One isoleucine makes a good place to begin. It lies on a helix of the target, YcgL domain-containing protein CODIS_04590, and in the starting model several side chains of the binder, a nanobody, converge on it. Structures and binding effects alike are computed here; none has been measured. Residues are counted straight along each chain.

Target: MTESGLPCWIYRSPRKDEMYLYITREDDFSCVPEALLQRFGNPVRVMEITLTEQRTLAREDIRLVMANLISQGFHLQMPPKMDVDLYLGD
Starting nanobody: QVQLVESGGGLVQAGGSLRLSCAASGRTSSIEIVGWFRQAPGKEREFVAAILWDSDFTYYADSVKGRFTISRDNAKNTVYLQMNSLKPEDTAVYYCAARPKGSSRTYGGGFHYWGQGTQVTVSS

Folding the sequences together gives this model.
């Protein structure tokens, strides 16, 4: 029986706190750019979830996550304020 | 090794309907997801709708929800886009695209296979 949502596996980075990687096939990081994986480190599985447009994510827009998974096969969740911290010194 | 051929485009009055077809051939068992994209002159290509090859999951861009329906006929290896209540802003070249299943880094993600496109023109 097929599920009525987009299957998703979420991994955390062992190198960057609160950085998560979403993919559509368990342990299959073939859609993730090599450079990103180098910086991310060995992914640590956090959870399996089935995404629907009605699901609420704590810190991400569900529509953006689904669009990224569909268009490129992965979604990278950045830590809060990471981009702001990087640009504050400029 | 997957080929995609679109058909069904044409000229239609606003409020009308068209059904696009995307026939897949080659190693179709390797397909994970099929999507429709469109590109109007002078604009960037935009996502329209997608369907998983092996399930009933579908996803639509907000601009077409409730008007367009994506479906699949497994016996014919064909994906359809039923477009109803067409508007002049739907005028574009429509492309079918497919992302292969992969456990290797060879594909790198995204939609790898693309059709040639079919023109849809909606007159006011």

That isoleucine is the target's Ile70. In the starting model, the binder's Ile33, Phe47 and Tyr59 pack against it, while the side chain of Arg99 hydrogen-bonds to its backbone. Nearby, Phe57 covers the target's Gly5, Leu6 and Met66. The binder's long third loop (CDR3) reaches toward more polar target loops, around Thr24 and Ser30. What happens when these pieces change?

Start at the far end of CDR3, where Phe111 rests on the target's Ser71. What does one added hydroxyl do, in Phe111Tyr?

Result: the variant ranks better, and Tyr111 joins the working design. The ring still packs on Ser71, and its side chain now also hydrogen-bonds to the backbone of Ile70. The likely reason is that hydroxyl, which phenylalanine lacks. Elsewhere, Tyr59 trades contact with Glu53 for Ala67, and Ile33 loses its contact with Ile70.

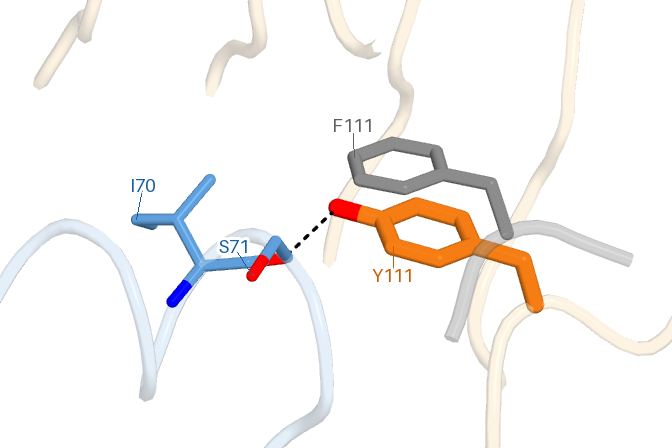
Phe111Tyr, with the old side chain in gray, the new one in orange, and the target's Ile70 and Ser71 in blue. In every panel, a dashed line is a polar contact in that particular model; only those that persist from model to model count as bonds in the text.

Can CDR3 take three changes at once: Gly102Glu and Ser103Leu near its front, and Tyr111Val near its end?

Result: a large predicted loss, and the working design stays as it was. Before, the backbone of Gly102 hydrogen-bonds to the target's Asp28, Ser103 lightly touches Asp28 and Ser30, and Tyr111 holds Ile70 and Ser71. The variant's placement is too uncertain to read new contacts. Glutamate beside Asp28 would put two negative charges close together, a plausible problem, but the three changes cannot be separated.

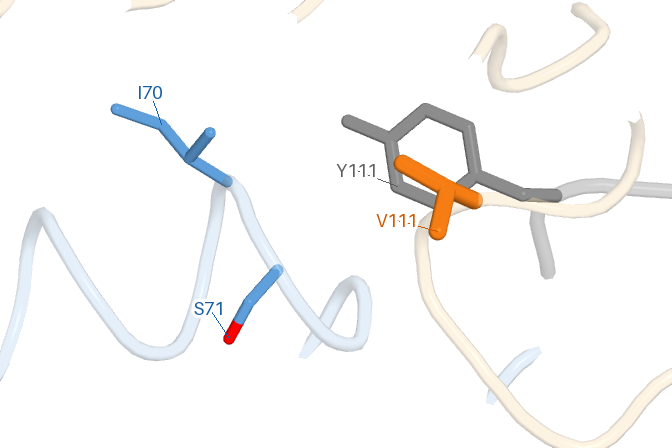
Tyr111Val beside the target's Ile70 and Ser71.

Next to that tyrosine is Gly110, close to the target's Cys31. Would a long, charged side chain find a partner there, in Gly110Arg?

Result: the modelled interaction gets weaker, so the glycine stays. Gly110 makes only slight contact with Cys31, and Arg110 settles on nothing in the target. Perhaps the added bulk and charge simply have no suitable partner here.

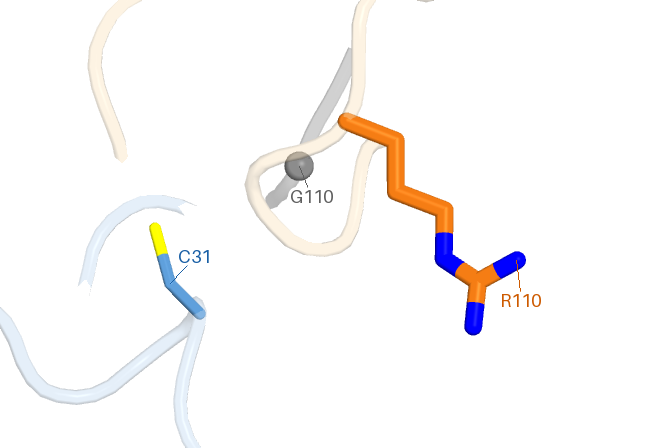
Gly110Arg near the target's Cys31.

Lys101, in CDR3, lies against the target's Arg25. Both arginine and lysine are positive, so does Lys101Arg matter?

Result: it does, as the variant ranks worse and Lys101 is kept. Arg101 still packs on Arg25, but now with its positive charge close to the target's own. Repulsion may contribute, although lysine is positive too, so charge alone does not settle the matter.

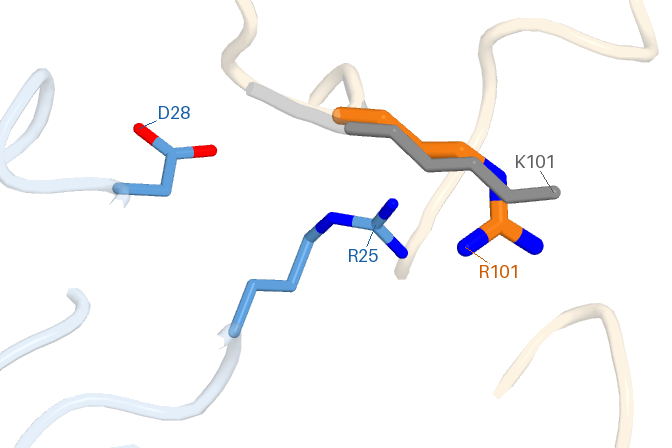
Lys101Arg near the target's Arg25 and Asp28.

Now consider two loops together: Leu52Met in CDR2, beside the target's Leu6, and Ser103Tyr in CDR3. Is a larger CDR3 side chain a benefit?

Result: a predicted loss, and neither change is carried forward. Tyr103 does gain packing on Arg25 and Asp28, and Tyr59 regains Glu53. Met52, however, only grazes Leu6 and Pro7, where Leu52 packed firmly on Leu6. That weaker nonpolar contact may be part of the cost, but the pair cannot be split.

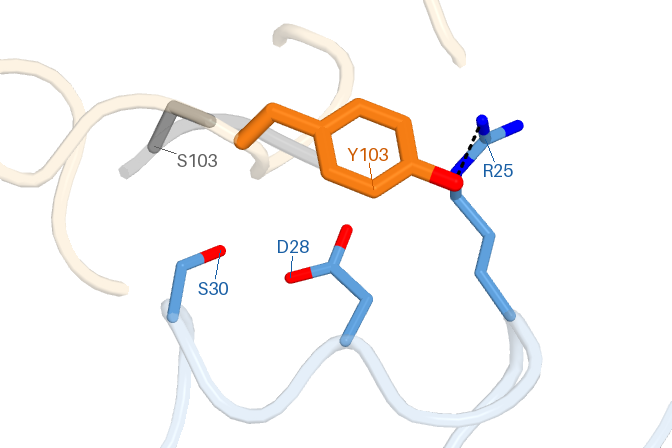
Ser103Tyr near the target's Arg25, Asp28 and Ser30.

What if CDR2 gives up two aromatic rings, in Phe57Ile and Tyr59Ser, while CDR3 takes Lys101Arg?

Result: the variant ranks far worse, and the working design is unchanged. Phe57 had covered Ser4, Gly5, Leu6 and Met66; Tyr59 had packed on Met66, Ala67 and Ile70 and hydrogen-bonded to the backbone of Arg63. The model gives no dependable position for the replacements. Losing two large aromatic side chains is a reasonable suspect, though Lys101Arg already ranks worse alone.

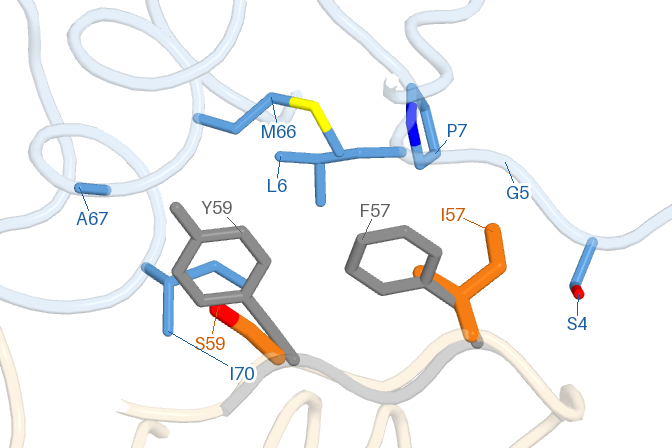
Phe57Ile and Tyr59Ser, laid onto the earlier design's pose, near the target's Ser4, Gly5, Leu6, Pro7, Met66, Ala67 and Ile70.

Arg99, at the start of CDR3, hydrogen-bonds through its side chain to Thr24 and to the backbone of Leu69 and Ile70. Could a tyrosine stand in, as Arg99Tyr?

Result: binding is predicted to diminish sharply, and Arg99 remains. With no trustworthy placement for the variant, its new contacts cannot be described. Tyrosine lacks arginine's positive charge and has fewer hydrogen-bonding groups, which may be why it is a poor substitute.

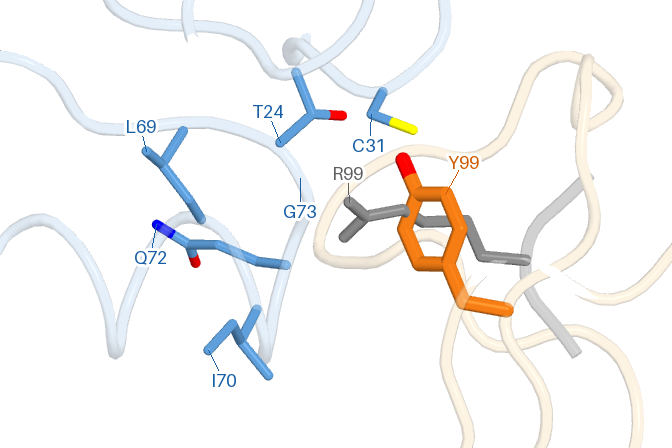
Arg99Tyr near the target's Thr24, Cys31, Leu69, Ile70, Gln72 and Gly73.

Return to CDR2. Does a still larger ring suit the helix, in Tyr59Trp?

Result: a predicted gain, and Trp59 enters the working design. The hydrogen bond to the backbone of Arg63 goes, but the ring now packs on Glu53, Arg63, Met66, Ala67 and Ile70. The broader aromatic surface probably more than repays the lost bond. Elsewhere, Arg105 picks up packing on Glu34.

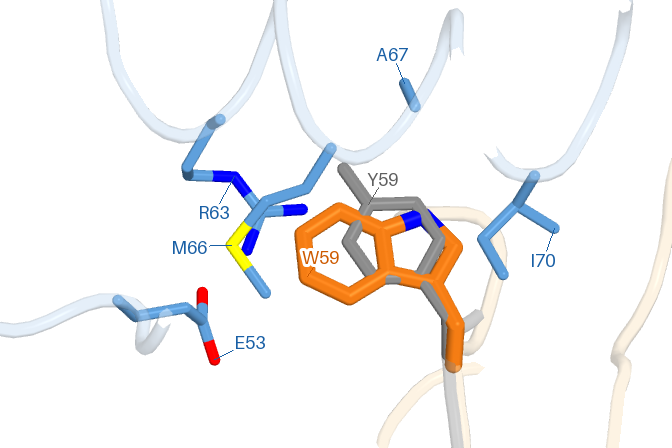
Tyr59Trp near the target's Glu53, Arg63, Met66, Ala67 and Ile70.

Gly109 brushes the target's Cys31, Ser71, Gln72 and Gly73. Would a stiffer residue help this stretch of CDR3, in Gly109Pro?

Result: the variant ranks worse, and Gly109 stays. Pro109 keeps no steady contact with the target, and renewed packing of Ile33 on Ile70 does not make up the difference. Proline's rigidity may not suit the loop at this point.

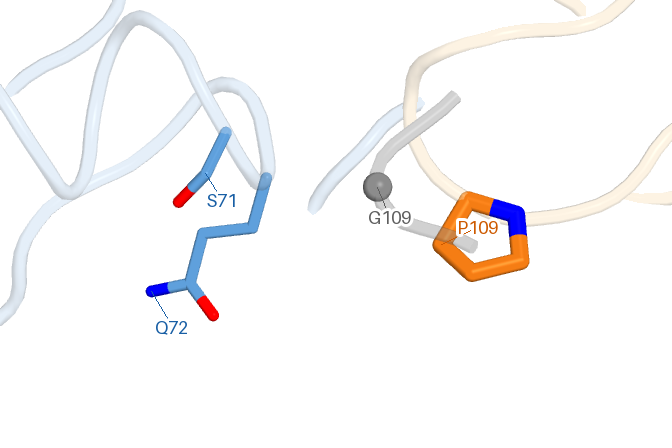
Gly109Pro near the target's Ser71 and Gln72.

Glutamine can hydrogen-bond but carries no charge. Can it replace arginine in Arg99Gln, made together with Gly109Ser?

Result: a large predicted loss, with both changes dropped. In the working design, Arg99 packs on Cys31 and bonds to the backbone of Leu69 and Ile70; the variant has no pose reliable enough to compare. Glutamine is shorter than arginine and uncharged, which may hurt, but Gly109Ser could share the blame.

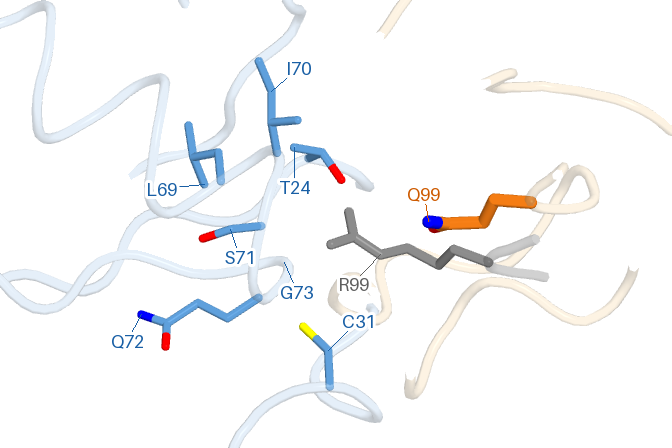
Arg99Gln near the target's Thr24, Cys31, Leu69, Ile70, Ser71, Gln72 and Gly73.

What does a single negative charge do in the middle of CDR2, in Phe57Asp?

Result: the modelled interaction becomes much weaker, and Phe57 is kept. The phenylalanine had packed on Gly5, Leu6, Met66 and Ile70. No credible position emerges for Asp57, but a small, charged side chain is an unlikely match for such a nonpolar surface.

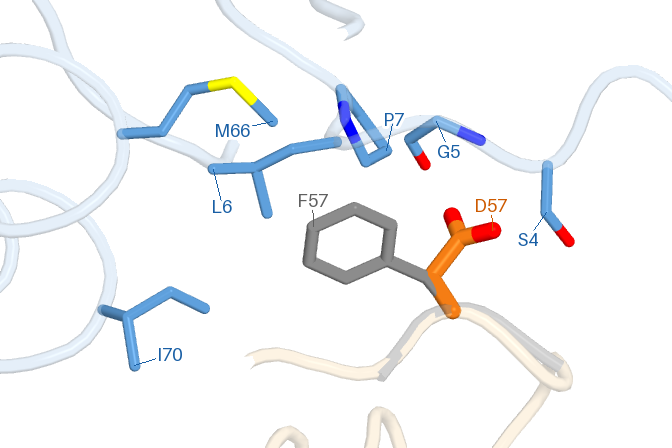
Phe57Asp, laid onto the earlier design's pose, near the target's Ser4, Gly5, Leu6, Pro7, Met66 and Ile70.

Perhaps any nonpolar side chain will serve two positions along. Is Trp59Ile enough?

Result: far from it, since the variant ranks far worse and Trp59 remains. The tryptophan spans Glu53, Arg63, Met66, Ala67 and Ile70, whereas the isoleucine cannot be placed with confidence. Isoleucine is nonpolar but much smaller and not aromatic, so it probably covers too little of the helix.

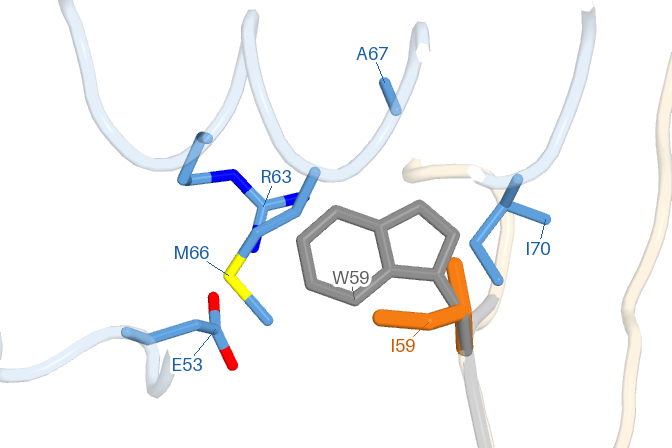
Trp59Ile, laid onto the earlier design's pose, near the target's Glu53, Arg63, Met66, Ala67 and Ile70.

How much rides on two lightly used positions, Ile33Leu in CDR1 and Ser103Gly in CDR3?

Result: the predicted binding is essentially level, and the working design is left alone. Residue 33 still makes slight contact with Ile70, and residue 103 with Ser30. Unchanged contacts fit an unchanged ranking.

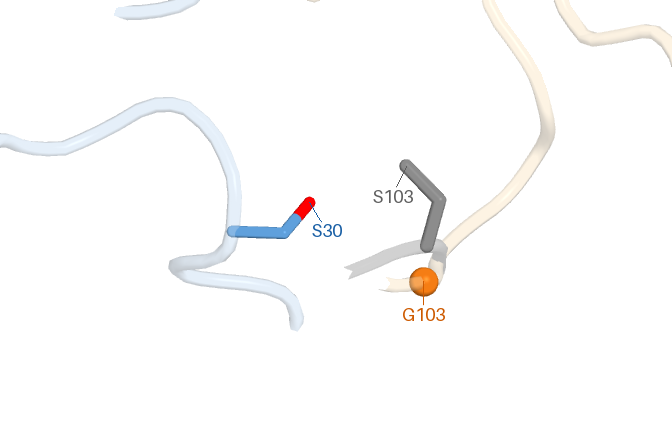
Ser103Gly near the target's Ser30.

Take three changes across two loops: Asp56Glu and Phe57His in CDR2, with Lys101Leu in CDR3. Does histidine's ring do phenylalanine's job?

Result: the variant is predicted to bind far worse, so none of the three is adopted. Asp56 had only skimmed Ser4, Phe57 had covered Gly5, Leu6, Met66 and Ile70, and Lys101 had packed on Arg25. No firm pose replaces them. Histidine is aromatic but more polar than phenylalanine, a possible mismatch with the nonpolar patch, though its share of the loss is unknown.

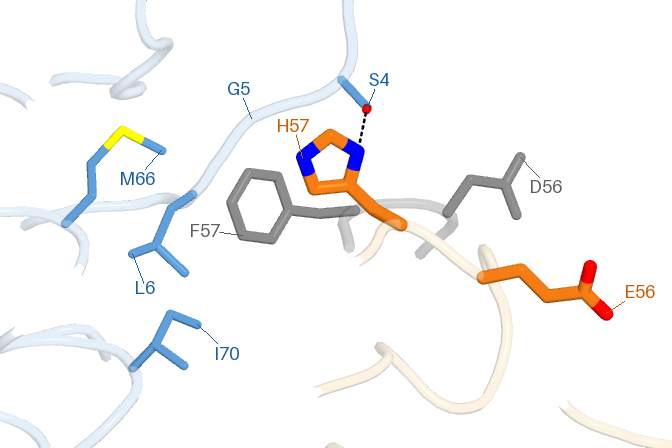
Asp56Glu and Phe57His near the target's Ser4, Gly5, Leu6, Met66 and Ile70.

What follows from removing a negative charge in CDR1, Glu32His, and a side chain in CDR3, Ser104Gly?

Result: the variant ranks better, and both changes are carried forward. His32 keeps the same partners as Glu32, a hydrogen bond to Thr24 and packing on Arg25. Gly104 goes from a slight touch on Ser30 to backbone-to-backbone hydrogen bonds with Asp27 and Phe29, perhaps because glycine is more flexible. Arg99 also bonds to Thr24, the backbone of Gly102 to Arg25, and Tyr107 packs on Cys31, while Arg105 leaves Glu34. The gain belongs to the pair.

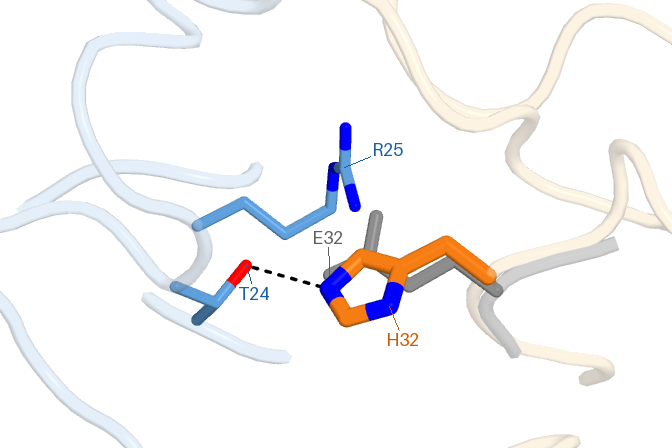
Glu32His near the target's Thr24 and Arg25.

Can the design spare Arg105, which packs on the target's Leu37 and hydrogen-bonds to Asn42? Arg105Thr is tried alongside Asp56Gln and Phe57Ile.

Result: a large predicted loss, and the working design stands. The variant's contacts are too uncertain to interpret. Threonine is shorter and uncharged, and isoleucine lacks phenylalanine's ring, so either could matter; the model does not say which weighs more.

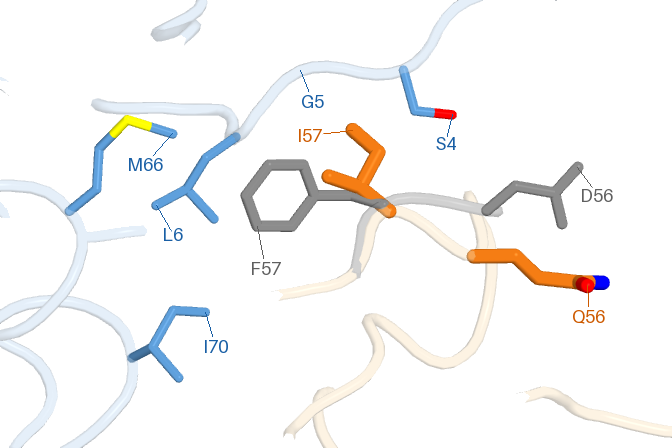
Asp56Gln and Phe57Ile, laid onto the earlier design's pose, near the target's Ser4, Gly5, Leu6, Met66 and Ile70.

Suppose two aromatic positions revert, Trp59Tyr and Tyr111Phe, and Pro100Leu is added in CDR3. What then?

Result: binding is predicted to fall steeply, and all three changes are set aside. Tyr59 loses Arg63 but keeps Glu53, Met66, Ala67 and Ile70. Phe111 loses the hydrogen bond and only skims Ile70 and Ser71. Residue 100 has no steady contact either way. Single changes at 59 and 111 earlier favored tryptophan and tyrosine, so both reversals probably contribute, in unknown proportion.

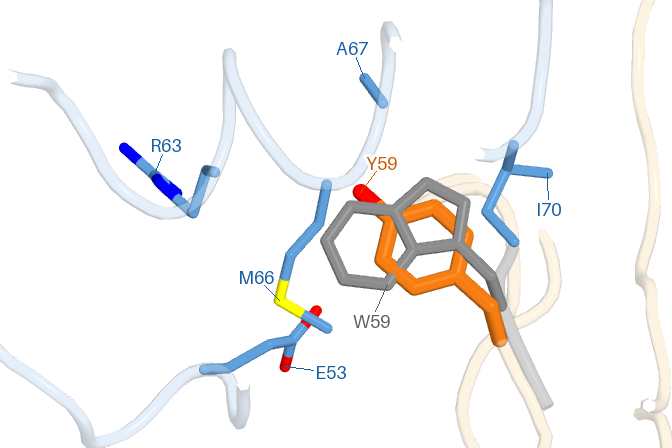
Trp59Tyr near the target's Glu53, Arg63, Met66, Ala67 and Ile70.

What of three small CDR3 residues changed together, Ser103Ala, Gly108His and Gly110Pro?

Result: a predicted gain, and all three enter the working design. Ala103 touches Asp27 and Asp28 as lightly as Ser103 did. His108 keeps its backbone-to-backbone hydrogen bond with Ser30 and adds packing there, while Pro110 packs on Gln72, where Gly110 had only grazed Cys31. The added side-chain surface may help, but the credit is shared.

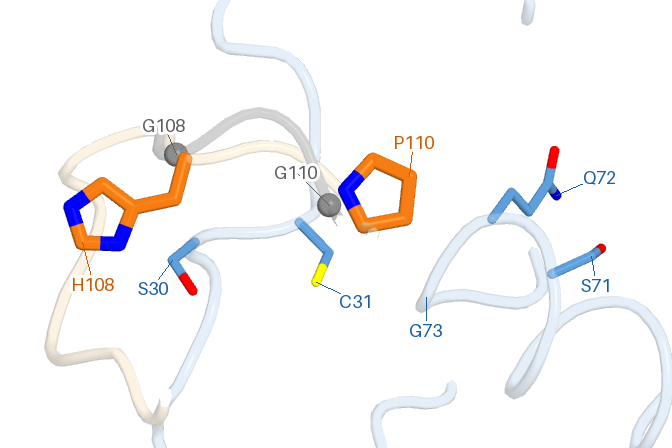
Gly108His and Gly110Pro near the target's Ser30, Cys31, Ser71, Gln72 and Gly73.

This working design is the overall best, predicted to bind far better than the starting nanobody. It carries Glu32His, Tyr59Trp, Ser103Ala, Ser104Gly, Gly108His, Gly110Pro and Phe111Tyr.

Best design: QVQLVESGGGLVQAGGSLRLSCAASGRTSSIHIVGWFRQAPGKEREFVAAILWDSDFTWYADSVKGRFTISRDNAKNTVYLQMNSLKPEDTAVYYCAARPKGAGRTYHGPYHYWGQGTQVTVSS

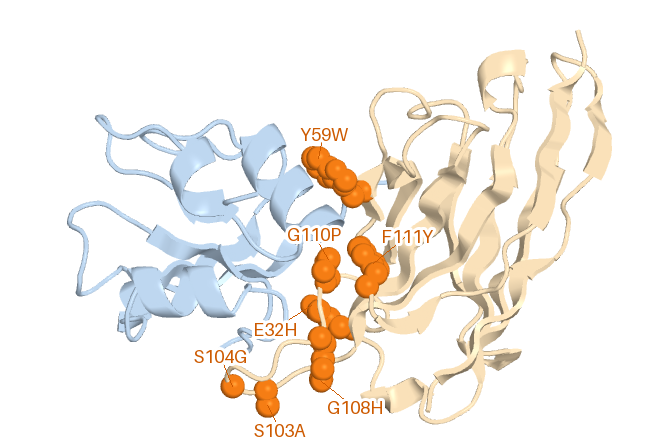
The whole complex, with the target in pale blue, the binder in pale orange, and the side chains that differ from the start as orange spheres.

So what does this target want from a binder? The predictions favor broad aromatic cover over the nonpolar patch of Leu6, Met66 and Ile70. Position 59 does best with tryptophan, ahead of tyrosine and far ahead of isoleucine. Position 57 should stay phenylalanine: aspartate alone costs a great deal, and isoleucine and histidine appear only in variants that lose heavily.

Position 99 calls for arginine, whose side chain reaches the backbone of Leu69 and Ile70. Position 111 calls for tyrosine, which adds a hydrogen bond that phenylalanine cannot make. Near Arg25, lysine at 101 is preferred to arginine, for reasons the contacts only partly explain.

In the rest of CDR3, fit matters more than size. Glycine is best kept at 109, and arginine is best avoided at 110, where proline belongs to a successful group. Histidine at 32 with glycine at 104, and histidine at 108 with alanine at 103, also come from successful groups, so their separate worth remains open. Above all, the predictions advise against trading the large side chains at 57, 59 and 99 for smaller ones.